# Nanobody design against a YcfA family protein

Target, a YcfA family protein: MSKLPVVSGKELVNALEKVGFVVVRQKGSHVSLQKITSEGTYRTVVPLHTKLAKGTLLDILHQTGLSKEELIDLL

Starting nanobody (VHH), numbered sequentially along the chain: QLQLVESGGGLVQAGGSLRLSCTASGSYELMGWFRQGPGKEREFVAVITSEGGSTYYVDSVKGRFTISRDNAKNTLYLQMNSLKSEDTAVYYCAATVEEGRGYTLYWGKGTRVTVSS

Predicted structure:
Amino acid sequence: MSKLPVVSGKELVNALEKVGFVVVRQKGSHVSLQKITSEGTYRTVVPLHTKLAKGTLLDILHQTGLSKEELIDLL
Amino acid sequence: QLQLVESGGGLVQAGGSLRLSCTASGSYELMGWFRQGPGKEREFVAVITSEGGSTYYVDSVKGRFTISRDNAKNTLYLQMNSLKSEDTAVYYCAATVEEGRGYTLYWGKGTRVTVSS
């Protein structure tokens, strides 16, 4: 099992933008992203911390449908 | 309920250009274009945020298509250049709208684009 990468909020936003997420708004240090599909939308909020907490990163992966392996490939 | 009305489709020769428009009747979070070619499933083309800052394109149209919008007219555009026969499809405008605690996806009726060789 590969280890969960240590990433910043900005790096995660950049990775999500590579797979069709777009930033819909920013409020302070939090960035909201959406991805539109023919069936509906995926949504998440990314805090722009220098290093994301493990739990926060896992929640974002679940909300966006990305695996750890897919995220590593996008970094 | 949000209504989306597409226009601008037509017949064009390969290498040519067309500009599609989609007018929305109200507010939205995202607008975008999808297309359905003959015998194919509907596929994503491009998306833009309501504030116009962020875009994303499917790889097959990057460099050829540009999504944009005019906030004053609440209108979405798709500029399609260097058209190929594989771009032949019915093009659908789509939008997401925050409603209650969720988001609803709305569709236009489509506008046909035919690219002849």
């Amino acid at each position: 099992m590969s280890k969960l990468p240590v990433v910043s909020g900005k790096e995660l936003v950049n990775a999500l933008e590579k797979v069709g997420f777009v930033v819909v708004r920013q409020k302070g240090s939090h960035v909201s992203l959406q991805k539109i599909t023919s069936e509906g939308t995926y949504r998440t909020v990314v805090p722009l911390h220098t290093k994301l907490a493990k739990g926060t990163l896992l929640d974002i992966l679940h909300q966006t449908g990305l695996s750890k392996e897919e995220l590593i490939d996008l970094l | 309920q949000l209504q989306l009305v597409e226009s601008g489709g037509g017949l064009v020769q390969a290498g040519g250009s067309l500009r599609l428009s989609c007018t929305a009747s109200g507010s939205y979070e995202l607008m975008g274009w999808f297309r359905q070619g003959p015998g194919k499933e509907r596929e994503f083309v491009a998306v833009i945020t309501s504030e116009g800052g962020s875009t994303y394109y499917v790889d097959s149209v990057k460099g050829r298509f540009t999504i944009s919008r005019d906030n004053a007219k609440n209108t979405l555009y798709l500029q399609m250049n260097s058209l190929k026969s594989e771009d032949t499809a019915v093009y659908y405008c789509a939008a997401t709208v925050e409603e209650g605690r969720g988001y609803t996806l709305y569709w236009g009726k489509g506008t046909r684009v035919t690219v002849s060789s």

All structures and outcomes here were computed by a model, and none was tested experimentally.

## Variant 1: T49→Y

When introduced into the starting design, T49→Y severely impaired predicted binding. Binder T49, in CDR2, had rested against target V22 and V24, whereas the tyrosine variant had no reliable placement on the target. The ring was probably too large for the space beside these valines.

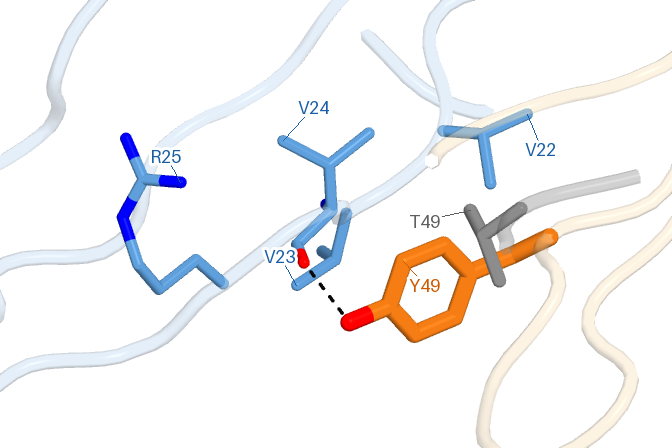
T49→Y beside target V22, V23, V24 and R25, with the old side chain gray, the new one orange and target residues blue. The close-ups each come from a single predicted structure, whose polar contacts are dashed; the text follows the consensus of the predictions, so the two can differ.

## Variant 2: E29→Y

For the E29→Y variant, predicted affinity fell sharply relative to the working design, still the starting sequence. Binder E29, in CDR1, had formed a salt bridge with target R25. Tyrosine lay against that arginine and hydrogen-bonded to it, but offered no opposing charge. Binder L30 gained contact with target I36 as binder F44 and V47 lost it, and binder S54 left target V22. The cost may have come from accommodating a bulky ring as well as from losing the charge.

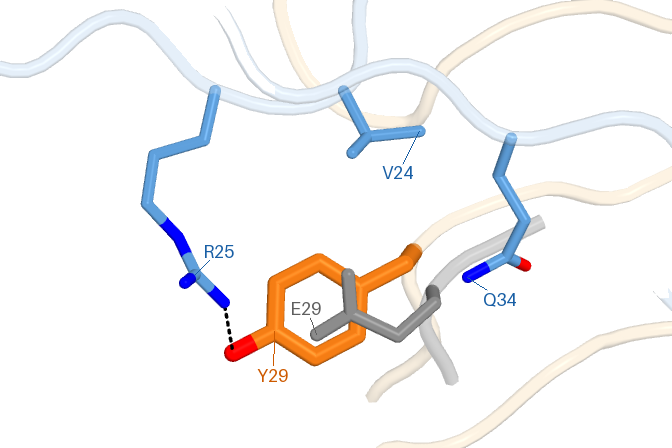
E29→Y with target V24, R25 and Q34.

## Variant 3: Y103→T

When Y103→T was modeled, the stability of the complex was essentially unaffected. In CDR3, binder Y103 had hydrogen-bonded to target R25 and leaned on Q34 and R43. Threonine replaced these contacts with a hydrogen bond to target R43, suggesting that the ring was dispensable. The edit was not kept.

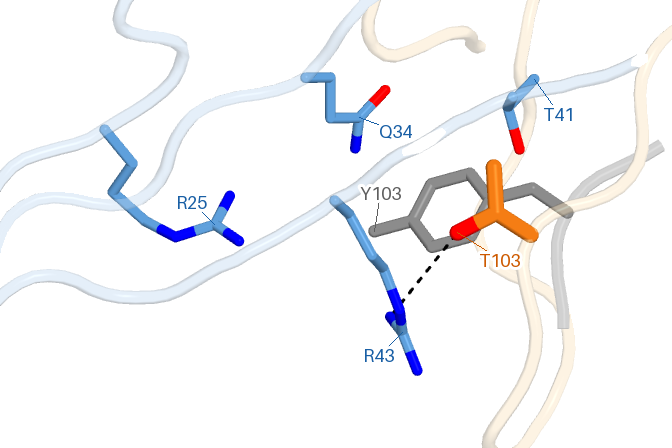
Y103→T with target R25, Q34, T41 and R43.

## Variant 4: L30→I/T96→D/T104→F/L105→E

With L30→I/T96→D/T104→F/L105→E applied, predicted binding went down steeply. Binder L30 had touched target V22, V24 and Q34. Binder T96 and L105 had both met target I36, with the former also reaching target T41, while binder T104 had no consistent partner. The variant could not be positioned with confidence. Two new carboxylates near a hydrophobic side chain may have been unfavorable, but no single edit could be blamed.

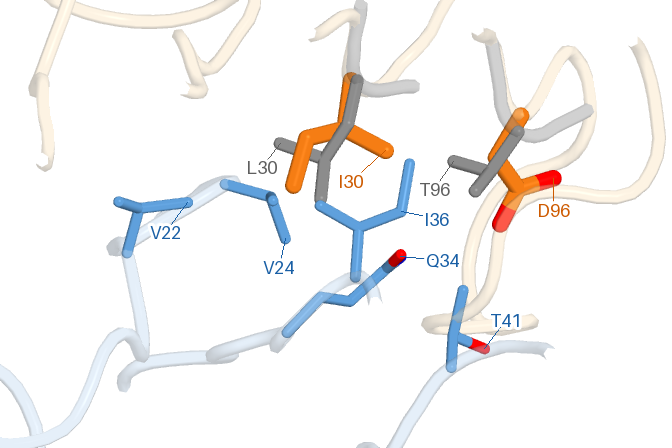
L30→I/T96→D, laid onto the earlier design's pose, with target V22, V24, Q34, I36 and T41.

## Variant 5: E29→N/L30→I/Y56→L/T96→I

Making E29→N/L30→I/Y56→L/T96→I sent predicted binding far down. The edits removed the charge that paired with target R25 and altered side chains covering target V19, G20, V22, V24, Q34, I36 and T41. No dependable binding arrangement emerged, so the contacts could not show which change mattered.

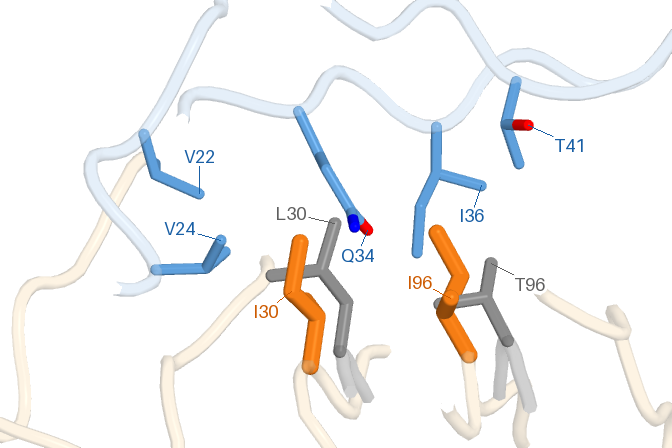
L30→I/T96→I with target V22, V24, Q34, I36 and T41.

## Variant 6: L30→I

For the L30→I variant, computed affinity held steady. This CDR1 residue kept its contacts with target V22 and Q34 and traded V24 for I36, which binder F44 and V47 no longer touched. A similarly sized aliphatic side chain thus seemed acceptable, and this edit alone did not explain variants 4 and 5. The starting sequence remained the working design.

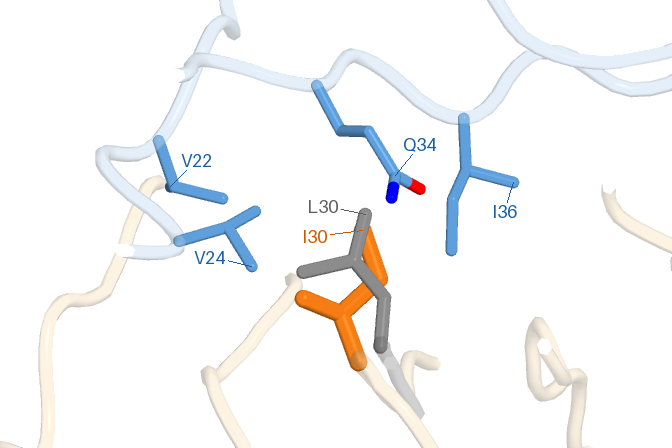
L30→I with target V22, V24, Q34 and I36.

## Variant 7: L105→Q

When introduced into the binder, L105→Q improved predicted binding. Leucine, late in CDR3, had touched only target I36. Glutamine kept that contact, reached target G40, and hydrogen-bonded to the backbone of target T37 and T41 and to the T41 side chain. Binder T96 also gained a hydrogen bond to target T41 while leaving I36.

An amide can both donate and accept hydrogen bonds, which probably suited the exposed backbone around this target loop. The edit entered the working design.

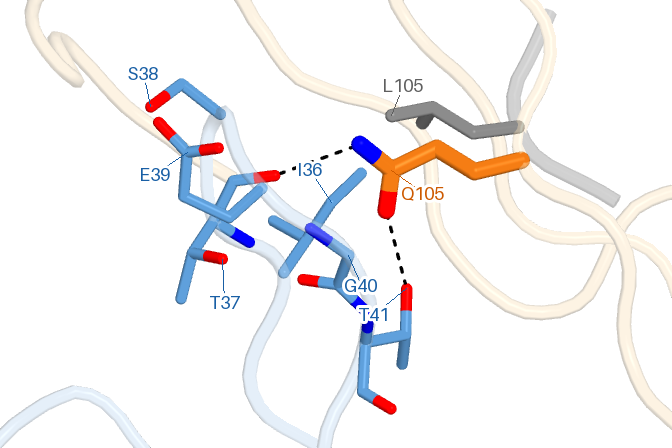
L105→Q with target I36, T37, S38, E39, G40 and T41.

## Variant 8: G52→V

For the G52→V variant, predicted affinity rose relative to the working design. The CDR2 glycine had made no lasting contact, whereas valine settled against target V23. Binder T49 also gained contact with target V23 and a hydrogen bond to its backbone, and binder V47 reached target V22. The added nonpolar surface plausibly seated CDR2 more closely along this strand. The edit was carried forward with L105→Q.

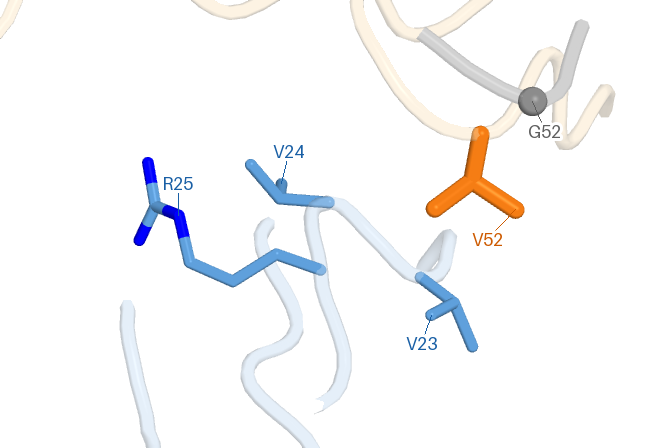
G52→V with target V23, V24 and R25.

## Variant 9: E29→I/T96→D/E98→Y/R101→G

When E29→I/T96→D/E98→Y/R101→G was modeled, the complex was about as stable as before. Binder I29 touched target V24 in place of the salt bridge to R25, while binder D96 kept the hydrogen bond to target T41 and added a salt bridge to R43. Binder E98 had grazed target R25, and binder R101 had made a backbone hydrogen bond with target R43, but neither replacement held a contact. Gains and losses may have cancelled, and none of the edits was kept.

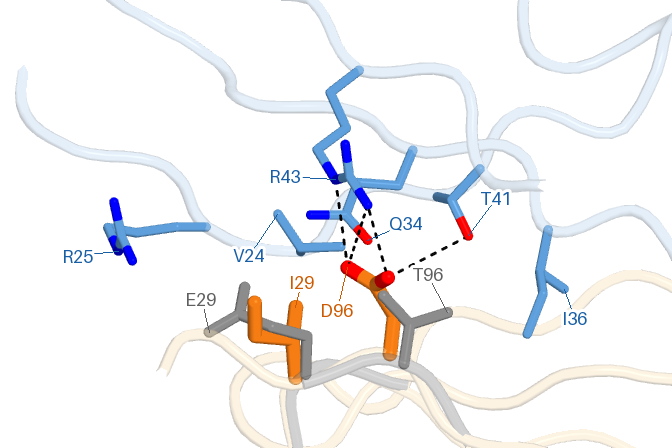
E29→I/T96→D with target V24, R25, Q34, I36, T41 and R43.

## Variant 10: A94→F

With A94→F applied, expected binding went down sharply. Binder A94, at the base of CDR3, had only brushed target I36. Phenylalanine made fuller contact there, but binder V47 lost its hold on that residue, and binder T96 lost both its packing and its hydrogen bond with target T41. The ring probably crowded neighbors that already fitted well.

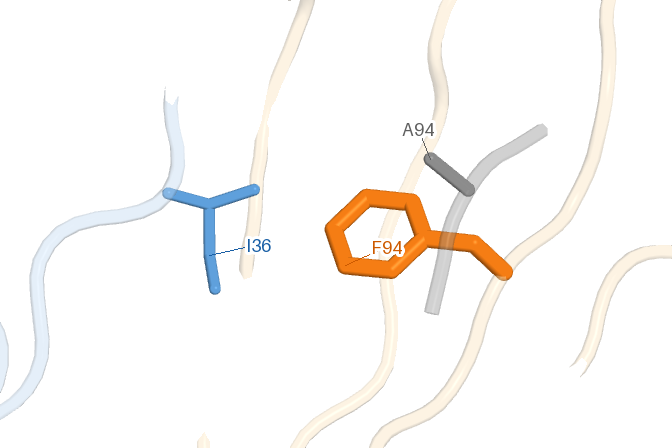
A94→F with target I36.

## Variant 11: Y56→L

Making Y56→L greatly lowered predicted binding. Binder Y56, just after CDR2, had covered target V19 and G20 and hydrogen-bonded to the backbone of K18, near the end of a target helix. Leucine touched target G20 and V22 but could not make that bond, and binder V52 and S54 lost their packing against the adjacent strand. Tyrosine's reach and hydroxyl appeared to anchor this edge of the interface, so their loss may also have contributed to variant 5.

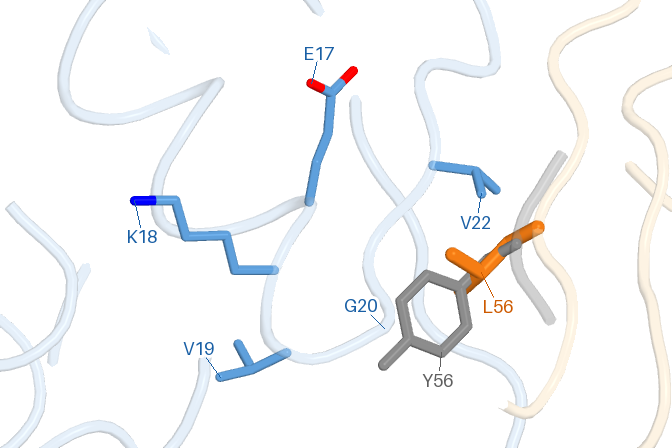
Y56→L with target E17, K18, V19, G20 and V22.

## Variant 12: V47→M/E51→L/V52→S/Q105→A

For the V47→M/E51→L/V52→S/Q105→A variant, computed affinity declined steeply. Binder V47 had contacted target V22 and I36, binder E51 had skimmed target V24 and R25, and binder V52 had met target V23. Binder Q105 had hydrogen-bonded to target T37, G40 and T41, which an alanine side chain cannot do. The variant found no convincing position on the target. Losing both earlier gains was a plausible cause, although the four edits were not separated.

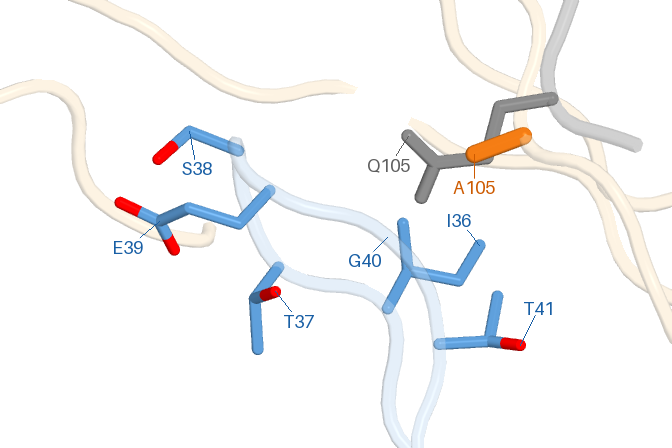
Q105→A with target I36, T37, S38, E39, G40 and T41.

## Variant 13: L30→I/T49→S/S50→R/T104→Y

When introduced together, L30→I/T49→S/S50→R/T104→Y improved predicted binding. Binder I30 touched target Q34 and I36, as leucine had. Binder S49 kept the hydrogen bond to the target V23 backbone and the contact with V24, but no longer pressed against V22 or V23. Binder positions 50 and 104 had no stable partner before or after, and binder E29 gained contact with target Q34. These small changes did not clearly explain the gain. All four edits joined the working design.

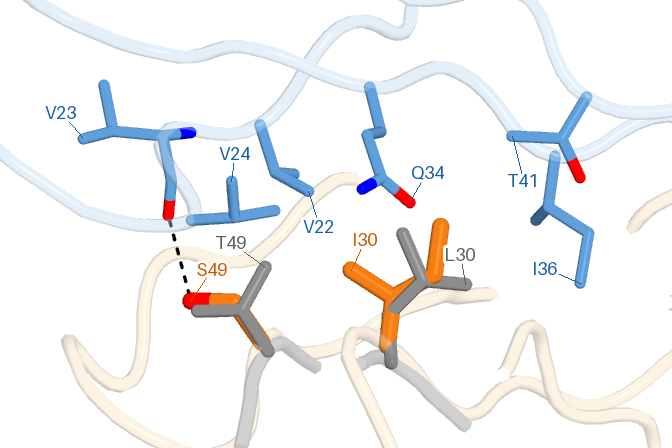
L30→I/T49→S with target V22, V23, V24, Q34, I36 and T41.

## Variant 14: S49→N

For the S49→N variant, predicted affinity fell far below that of the working design. Serine had bonded to the target V23 backbone and touched V24, whereas asparagine left the binder's placement uncertain. Although also polar, the larger amide probably could not fit where the short hydroxyl had.

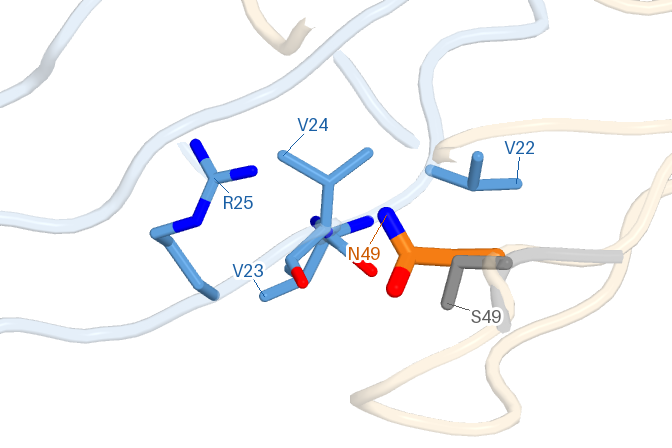
S49→N, laid onto the earlier design's pose, with target V22, V23, V24 and R25.

## Variant 15: S49→T

When S49→T was modeled, the complex was strongly destabilized. Threonine kept the backbone hydrogen bond and again touched target V22, V23 and V24, but the binder shifted. Despite new contacts elsewhere, binder F34 lost target I36 and T37, and binder E29 lost its packing against target Q34.

Threonine had been tolerated in earlier designs, so its extra methyl group seemed costly in combination with the other edits of variant 13. Serine was retained.

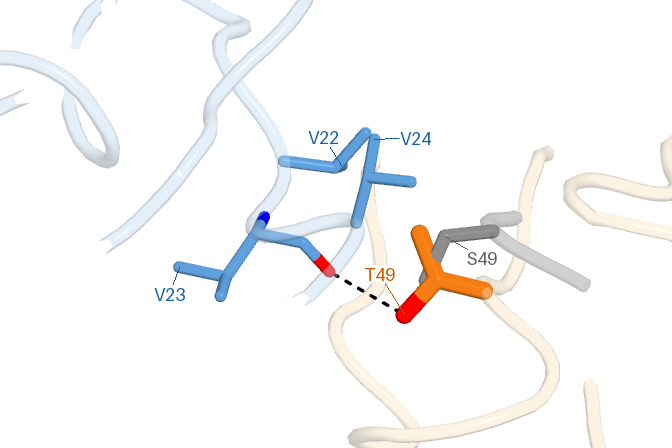
S49→T with target V22, V23 and V24.

## Variant 16: I30→Y

With I30→Y applied, predicted binding dropped heavily. Binder I30 had nestled against target Q34 and I36, and tyrosine yielded no trustworthy complex. Since leucine and isoleucine both fitted, this central position probably lacked room for a long aromatic side chain.

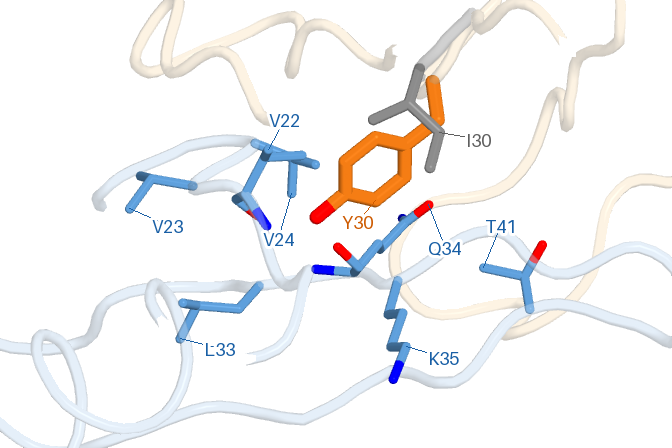
I30→Y, laid onto the earlier design's pose, with target V22, V23, V24, L33, Q34, K35 and T41.

## Final design and target preferences

The best design was variant 13, which carried L30→I/T49→S/S50→R/G52→V/T104→Y/L105→Q and was predicted to bind far better than the start.

Final sequence: QLQLVESGGGLVQAGGSLRLSCTASGSYEIMGWFRQGPGKEREFVAVISREVGSTYYVDSVKGRFTISRDNAKNTLYLQMNSLKSEDTAVYYCAATVEEGRGYYQYWGKGTRVTVSS

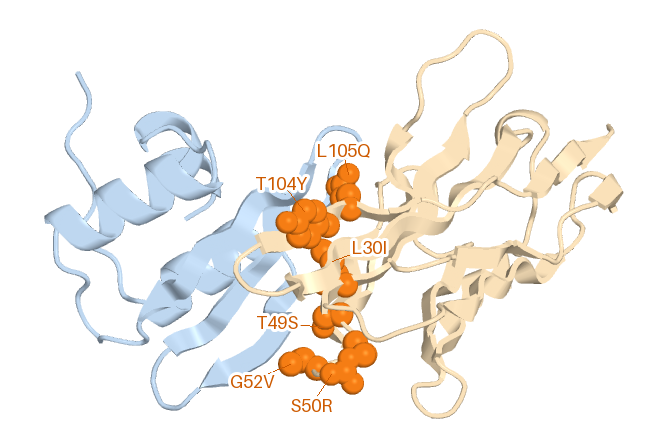
The final complex, with the target pale blue, the binder pale orange and side chains that differ from the start as orange spheres.

The predictions favored a close hydrophobic fit over the target strands bearing V22, V23, V24 and I36. On the binder, this meant leucine or isoleucine at 30 and valine at 52, supported by framework residues F34, F44 and V47, with W107 against target S38.

They also favored hydrogen bonds to the target backbone: small hydroxyl side chains at binder 49 and 54 for target V23, tyrosine at 56 for target K18, and glutamine at 105 for target T37 and G40. Binder T96 and Q105 both bonded to target T41. Binder Y103 was replaceable, and the salt bridge from binder E29 to target R25 could be given up in one combination of edits.

The changes to avoid, according to the predictions, were aromatic rings at binder 29, 30, 49 and 94, leucine at 56 and, in the final design, even modestly larger replacements for S49.